Sequence changes in a nanobody designed against a DUF6894 protein

The starting design was a 120-residue nanobody (VHH) that could not be placed with confidence on its target, a DUF6894 domain-containing protein from Bradyrhizobium. Every structure and binding effect described here was predicted by computation, not measured.

Starting nanobody: QLQLVESGGGLVQPGGSLRLSCAASGFTFDLFYLAWVRQPHGKGLEYIATISLADDTKYYSDSVKGRFTISRDNAKNTLYLQMNSLKPEDTAMYYCARLYKPHMLEGSYKGQGTQVTVSS

Target, possibly a single domain of the protein: MPRFHFHIMDGTDLFDRDGLQLPDVAAAKLEAIRLAGAVLSESRAGSIWQDQPWQMIVNDDPTPNTGLAHFTLTLTVRGSEAPTAT

Modelled complex:
């Protein structure tokens, strides 16, 4: 089962050294959304409202700077235009 | 405010059983991984059991595997640890913990603990 590392790049930068074993990239995308929700629902969400992009790099390495990222989740917020989900 | 309150500890004979509970409030319970962590007197913390967002995927340390069962009731915002076949080496302060992800200490939070004492 492949291991995915979820690195949060929000100005405080949290490197996911241990990672998480998940069956595929589809599962990793769901986990990224869950983790983003958990982090953003806490006081750490302050950076997204203060000119800093919120970014999560999901790769196969304990450090975020390898060239083999599976995907990047980027969140940018503009004023009153926050997305509405259905 | 964020709170985790452990209960159910006590004195028990070797081979006995205890069930620990952790009542959670002040956060969205089913967005987080949960864990039981123990600390024997004068020793470091040991993560002994971890559970995913639902009562389904569970991980145990080798020291407790087969004897302890972690579970959660998301409708009651409560985490449980069923401890069977208790040994003197299980004597410790037991904490429930909230984690963003397994083994991720950043953003983790734990309660005040409940004492478990297994005396011969």
């Amino acid at each position: 089962m492949p291991r995915f590392h979820f690195h949060i790049m929000d100005g405080t930068d949290l490197f996911d050294r241990d990672g998480l074993q998940l069956p595929d990239v589809a599962a990793a995308k769901l986990e990224a959304i869950r983790l983003a929700g958990a982090v953003l629902s806490e006081s750490r969400a302050g950076s997204i409202w203060q000119d800093q992009p919120w970014q999560m790099i999901v790769n196969d390495d304990p450090t975020p700077n390898t060239g083999l990222a599976h995907f990047t989740l980027t969140l940018t917020v503009r004023g009153s235009e926050a997305p509405t989900a259905t | 405010q964020l709170q985790l309150v452990e209960s159910g500890g006590g004195l028990v004979q070797p081979g006995g059983s205890l069930r620990l509970s952790c009542a959670a409030s002040g956060f969205t319970f089913d967005l987080f991984y949960l864990a039981w962590v123990r600390q024997p007197h004068g020793k470091g913390l040991e993560y002994i059991a971890t559970i995913s967002l639902a009562d389904d995927t569970k991980y145990y340390s080798d020291s407790v595997k087969g004897r302890f069962t972690i579970s959660r009731d998301n409708a009651k915002n409560t985490l449980y640890l069923q401890m069977n076949s208790l040994k003197p080496e299980d004597t410790a302060m037991y904490y429930c913990a909230r984690l963003y992800k397994p083994h991720m200490l950043e953003g983790s939070y734990k309660g005040q603990g409940t004492q478990v004492t297994v005396s011969s």

Residues are numbered sequentially along each chain, not by an antibody scheme. Each round applied one or more swaps to the template, the best design up to that point. CDR1, CDR2 and CDR3 are the nanobody's binding loops.

The first round made Y33E in CDR1, and the design ranked lower than the start. An aromatic ring gave way to a negative charge, but neither version had a reliable pose, so no contact explains the drop.

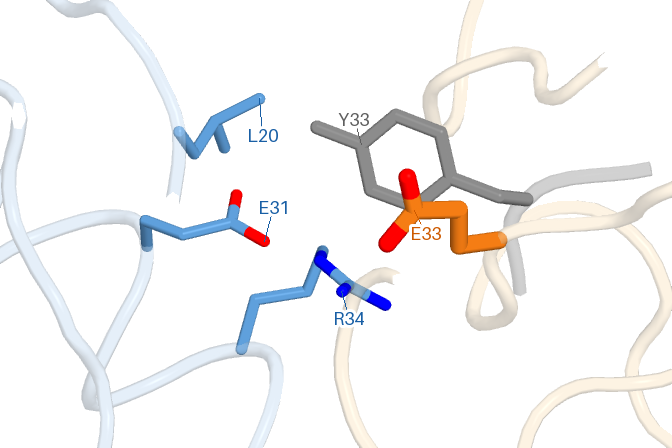
Y33E, with the old side chain in gray, the new one in orange and target residues L20, E31 and R34 in blue. These views use one predicted model apiece and draw its polar contacts as dashes; only those that persist from model to model count as bonds in the text.

Y33Q, at the same position, also came out behind in the prediction, and the placement remained uncertain. Since glutamine is neutral, the two results suggest that losing the tyrosine mattered more than adding a charge.

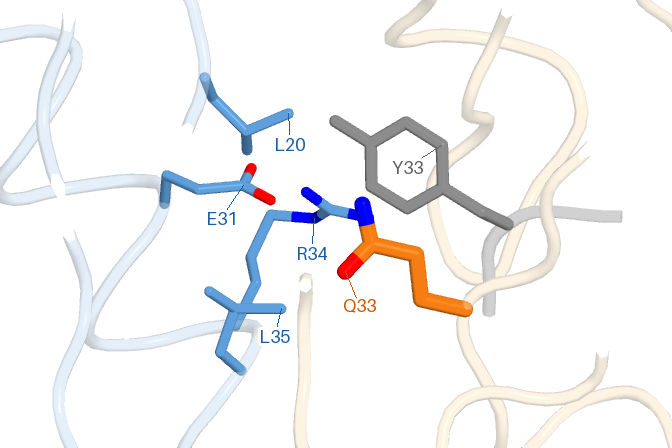
Y33Q with target residues L20, E31, R34 and L35.

T28I, early in CDR1, was predicted to improve binding, and this design became the template. With a hydrophobic side chain replacing the polar threonine, the nanobody now took up a definable pose. I28 itself only grazed target S41, too little contact to account for the gain.

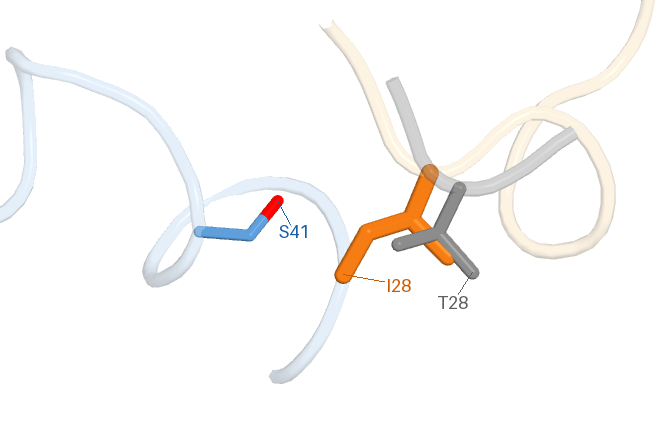
T28I with target residue S41.

With Y100R in CDR3, predicted affinity fell sharply. Y100 had rested against target A38, V39 and E42 and made a backbone hydrogen bond to target R34, whereas the arginine variant could not be placed reliably. The nonpolar helical patch at A38 and V39 probably suits a broad ring better than a flexible, charged chain.

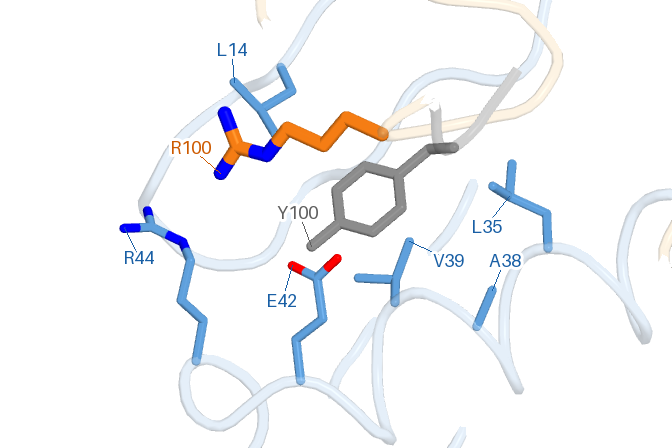
Y100R with target residues L14, L35, A38, V39, E42 and R44.

The CDR1 swap L31E ranked far lower than the template. L31 had lain against target A38 while its backbone hydrogen-bonded to target R34, and with glutamate the pose became uncertain. A likely reason is the cost of stripping water from a carboxylate to set it beside alanine.

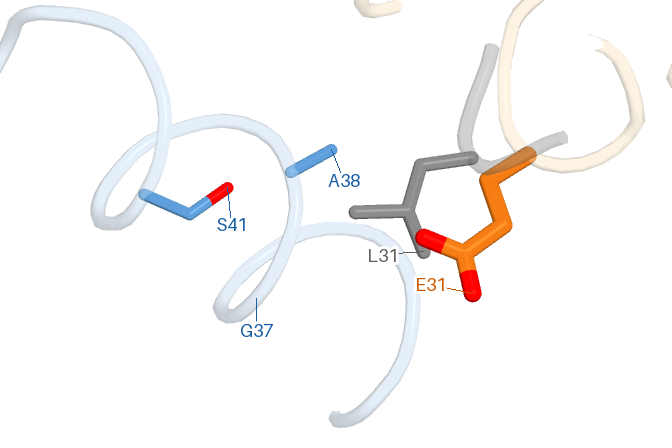
L31E with target residues G37, A38 and S41.

Predicted affinity was also much lower for F32Y, one position along. F32 had contacted target A38, and the tyrosine variant had no dependable placement. Tyrosine adds only a hydroxyl, so the tip of the ring may have had little room or no partner for a polar group.

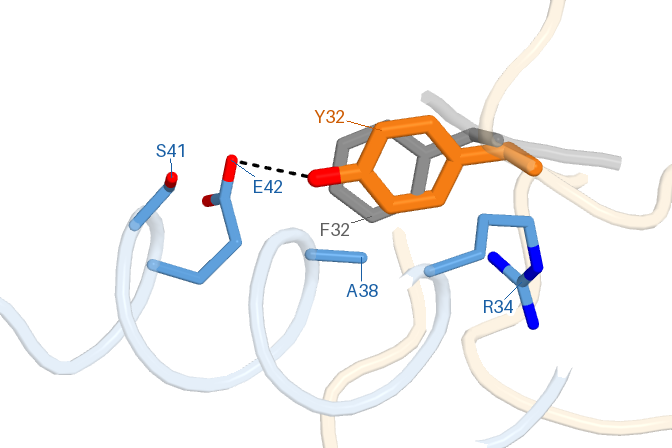
F32Y with target residues R34, A38, S41 and E42.

A54L in CDR2 came out ahead in the prediction and was carried forward. Alanine had made no consistent contact, but the longer leucine reached target R34, whose hydrocarbon stem can support a nonpolar neighbor. Binder L53 lost its own contact with R34, while binder Y33 now met target E31 and hydrogen-bonded to it. The gain may have come partly from this wider adjustment.

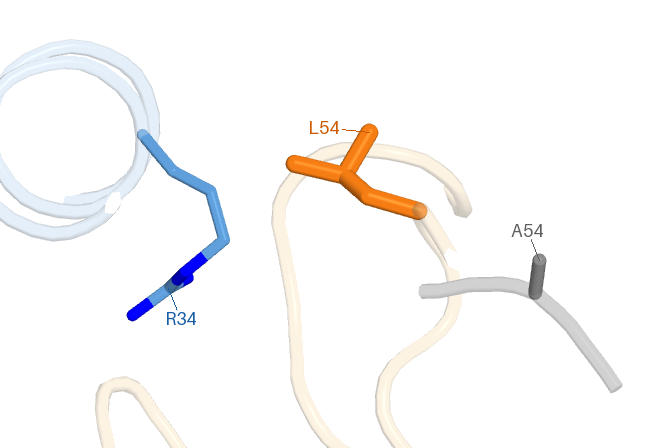
A54L with target residue R34, the old binder laid onto the new pose.

The CDR3 swap K101D was predicted to impair binding severely. K101 had lain along target D16, forming a salt bridge with it and a hydrogen bond to the backbone of target G19. The aspartate variant had no clear pose, plausibly because it turned the attraction to D16 into repulsion.

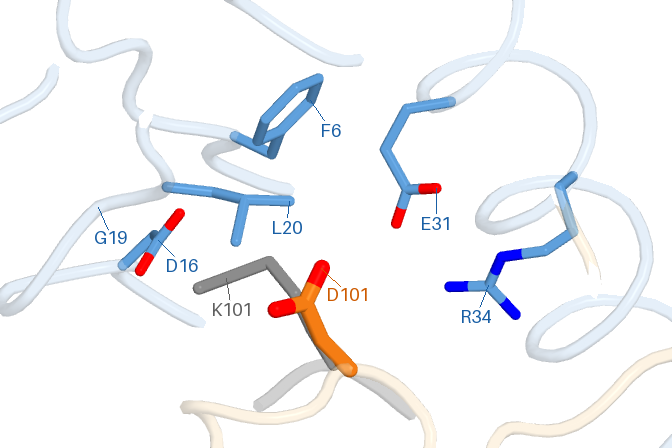
K101D with target residues including F6, D16, G19 and L20.

Predicted affinity rose with L53P in CDR2, which joined the template. L53 had no lasting contact by this stage, whereas proline sat against target R34. Binder Y100 gained a hydrogen bond to target E42, although binder Y33 lost its packing against target E31. Proline restricts the backbone and may have held the loop in a shape suited to the helix.

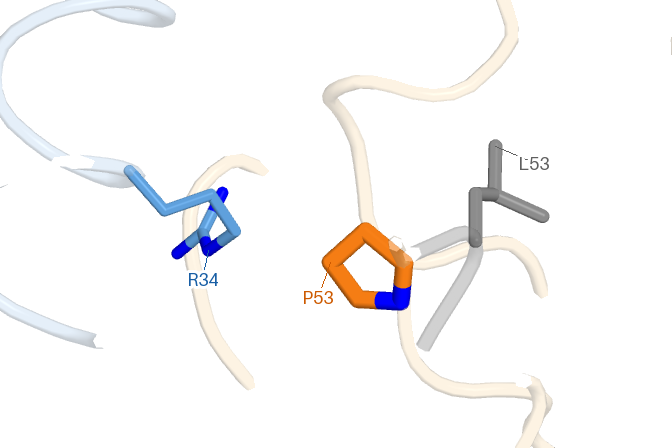
L53P with target residue R34.

F32H came out far behind in the prediction. In this template F32 touched target A38 and E42, and with histidine the nanobody could no longer be positioned confidently. Histidine is smaller than phenylalanine and tyrosine is larger, so added polarity is a more likely common cause than crowding.

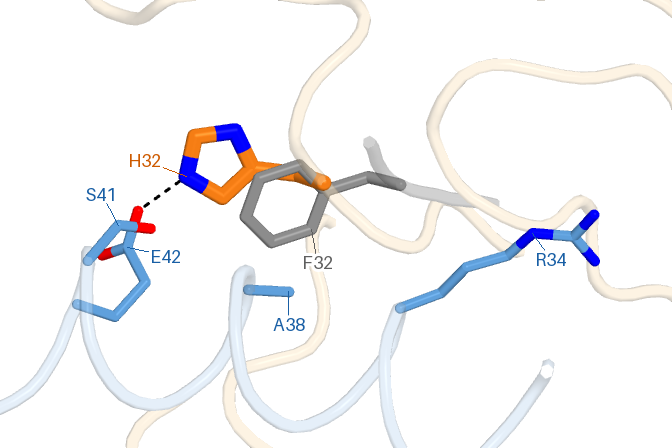
F32H with target residues R34, A38, S41 and E42.

K101N gave a much lower predicted affinity. The salt bridge to target D16 and the hydrogen bond to target G19 disappeared, and asparagine only brushed target D16, E31, R34 and L35. Binder L54 also lost contact with R34. A short polar side chain apparently offered neither lysine's charge nor enough nonpolar surface to compensate.

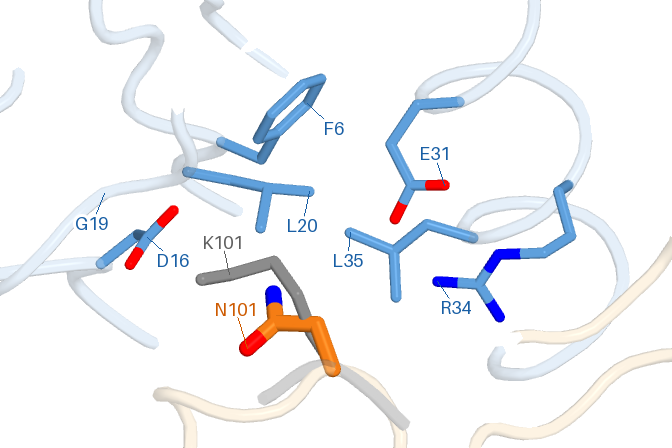
K101N with target residues including D16, G19, E31, R34 and L35.

F32G/P53G/Y100L changed all three loops and ranked far lower. It removed both rings that lay against target A38, the proline at target R34 and the tyrosine hydrogen bond to target E42, leaving no trustworthy pose. Lost packing and more flexible loops could both have contributed, and the effect cannot be assigned to one swap.

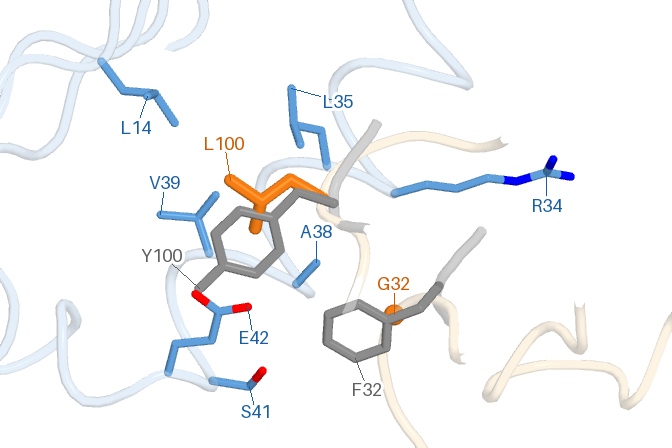
Y100L and F32G with target residues including R34, A38, V39 and E42.

Predicted affinity fell steeply with K101Y. Tyrosine contacted target F6, D16 and L35 and hydrogen-bonded to the F6 backbone, but the lysine's salt bridge was gone. Elsewhere, binder L31 left target G37, binder M104 left D16, and binder Y100 lost its hydrogen bond to target E42. Accommodating the large ring may have disturbed the rest of the interface.

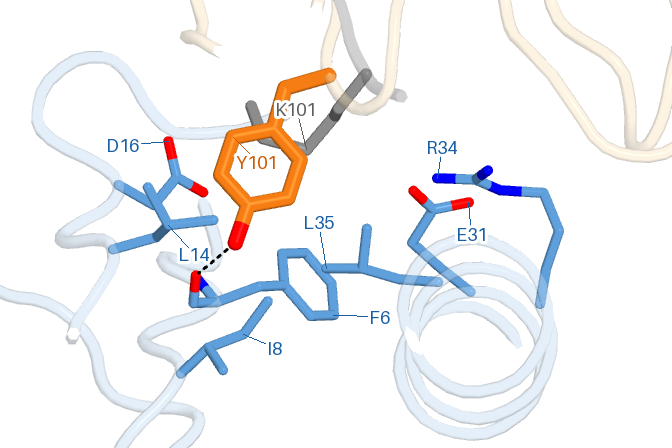
K101Y with target residues including F6, D16 and L35.

L34M/K101L/H103G ranked higher and became the template. L101 gave up the lysine's polar bonds and nestled against target F6, D16 and L35. G103 scarcely reached target D18, where histidine had rested, and position 34, at the end of CDR1, made no stable target contact before or after.

Binder Y33 and L54 gained packing against target E31, while binder Y100 lost its hydrogen bond to target E42 and binder M104 left target L14. Leucine's fit with the hydrophobic F6 and L35 is a plausible contributor, but none of the three swaps was tested alone.

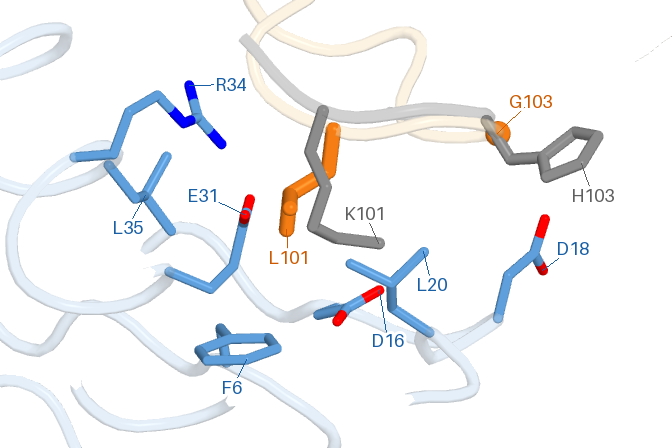
K101L and H103G with target residues including F6, D16, D18 and L35.

On the new template, L101Y was predicted to impair binding greatly. Tyrosine kept contact with target F6 and D16 but traded L35 for G19 and L20, hydrogen-bonding to D16 and the L20 backbone. Binder L54, Y100 and P102 lost contact with target E31, L35 and L20, respectively. As before, a ring here seemed to gain local contacts at the expense of others.

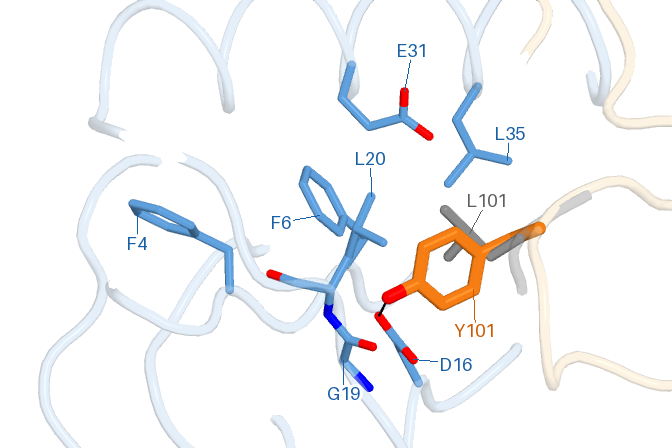
L101Y with target residues including F6, D16, G19, L20 and L35.

Y33W/L101R/E106R came out behind in the prediction. W33 only skimmed target R34, where Y33 had lain against both R34 and E31 and hydrogen-bonded to the latter. R101 left target F6 and L35 for G19 and L20 and formed a salt bridge with D16. In CDR3, R106 kept the glutamate's contact with target L14 and added T12 and a salt bridge to D10.

Binder M104 gained contacts, while binder F32 and L54 lost some. The new salt bridges apparently did not offset the losses around the helix, though the swaps cannot be judged separately.

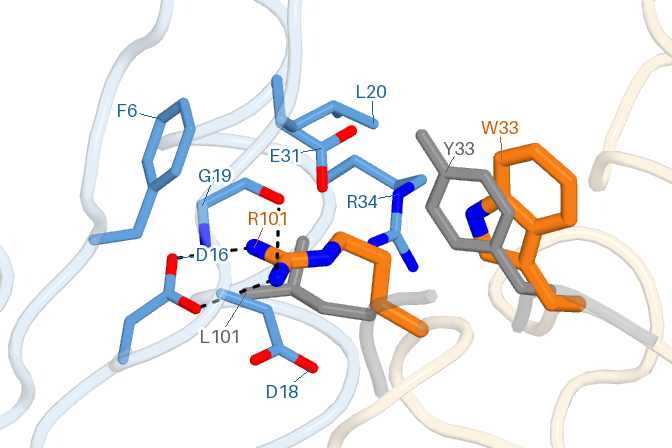
L101R and Y33W with target residues including F6, D16, G19, E31 and R34.

Predicted affinity was lower for D30S/S52A/G103D. Positions 30 in CDR1 and 52 in CDR2 had no persistent target contact in either form, and D103, like the glycine, only grazed target D18, now along with G19. Binder M104 regained target L14, and binder L54 lost target E31. An acid near D18 may have been unfavorable, but the other swaps could equally have altered their loops.

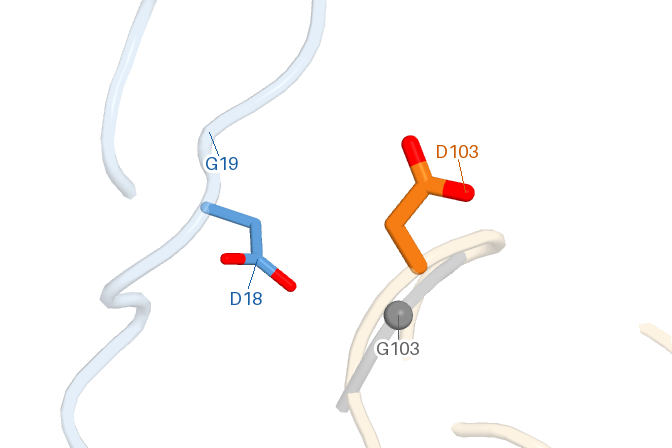
G103D with target residues D18 and G19.

G103Y left predicted affinity about the same, and the template was retained. Where glycine had hardly met the target, tyrosine spread across target D16, D18, G19 and L20 and hydrogen-bonded to D16, and binder M104 regained target L14. The contacts do not explain why this extra surface brought no advantage.

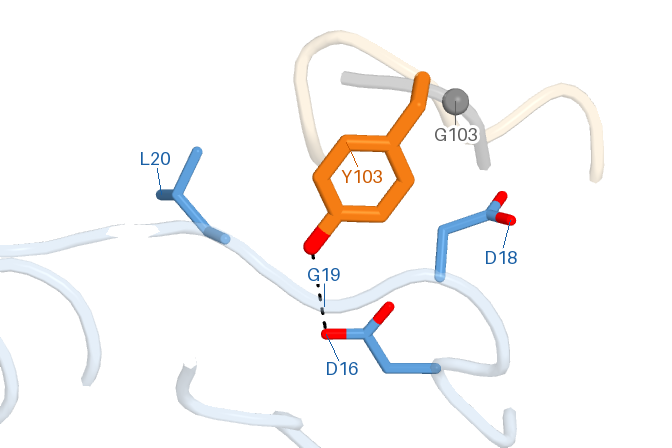
G103Y with target residues D16, D18, G19 and L20.

F32Q ranked far lower than the template. The ring that lay against target A38 and E42 became a flexible amide, and the pose was no longer well defined. This agreed with the tyrosine and histidine results in suggesting a need for a nonpolar side chain here.

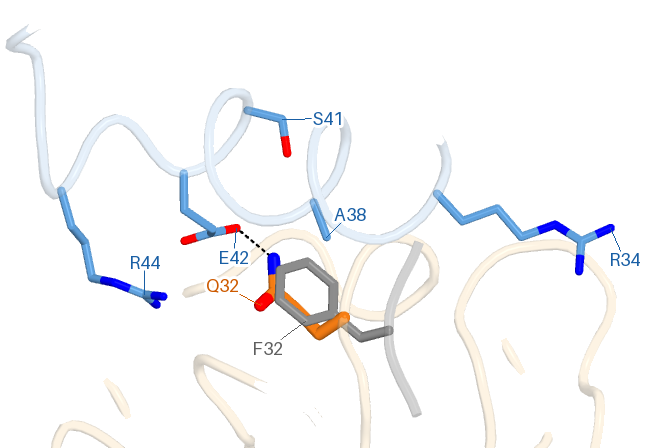
F32Q with target residues R34, A38, S41, E42 and R44.

The best design overall carried T28I/L34M/L53P/A54L/K101L/H103G. It ranked far higher than the start, and its interface was predicted with moderate confidence.

Final nanobody: QLQLVESGGGLVQPGGSLRLSCAASGFIFDLFYMAWVRQPHGKGLEYIATISPLDDTKYYSDSVKGRFTISRDNAKNTLYLQMNSLKPEDTAMYYCARLYLPGMLEGSYKGQGTQVTVSS

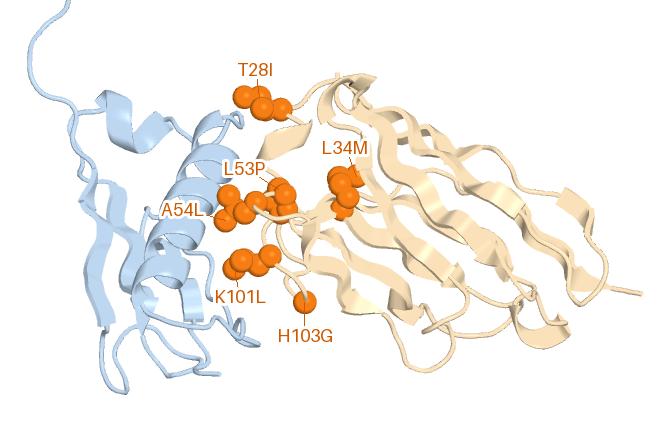
The final complex, with the target in pale blue, the binder in pale orange and side chains that differ from the start as orange spheres.

Taken together, the predictions favored a binder that covers the target helix from E31 to S41 with mostly nonpolar and aromatic side chains. Binder L31, F32 and Y100 gathered around target A38, with L31 and Y100 making backbone hydrogen bonds to target R34. Proline at 53 and leucine at 54, both against R34, each raised predicted affinity. Tyrosine was preferred at 33, where it hydrogen-bonded to target E31. Binder R98 formed a salt bridge with target E42 but was never varied.

Beside the helix, binder position 101 favored a non-aromatic side chain with some reach, either lysine paired with target D16 or, in the company of L34M and H103G, leucine against target F6 and L35. Position 103 accepted glycine and tyrosine about equally. The predictions argued against polar replacements for F32, glutamate at 31, arginine at 100, and aspartate, asparagine or tyrosine at 101. They also disfavored new hydrogen bonds or salt bridges that came at the cost of packing along the target helix.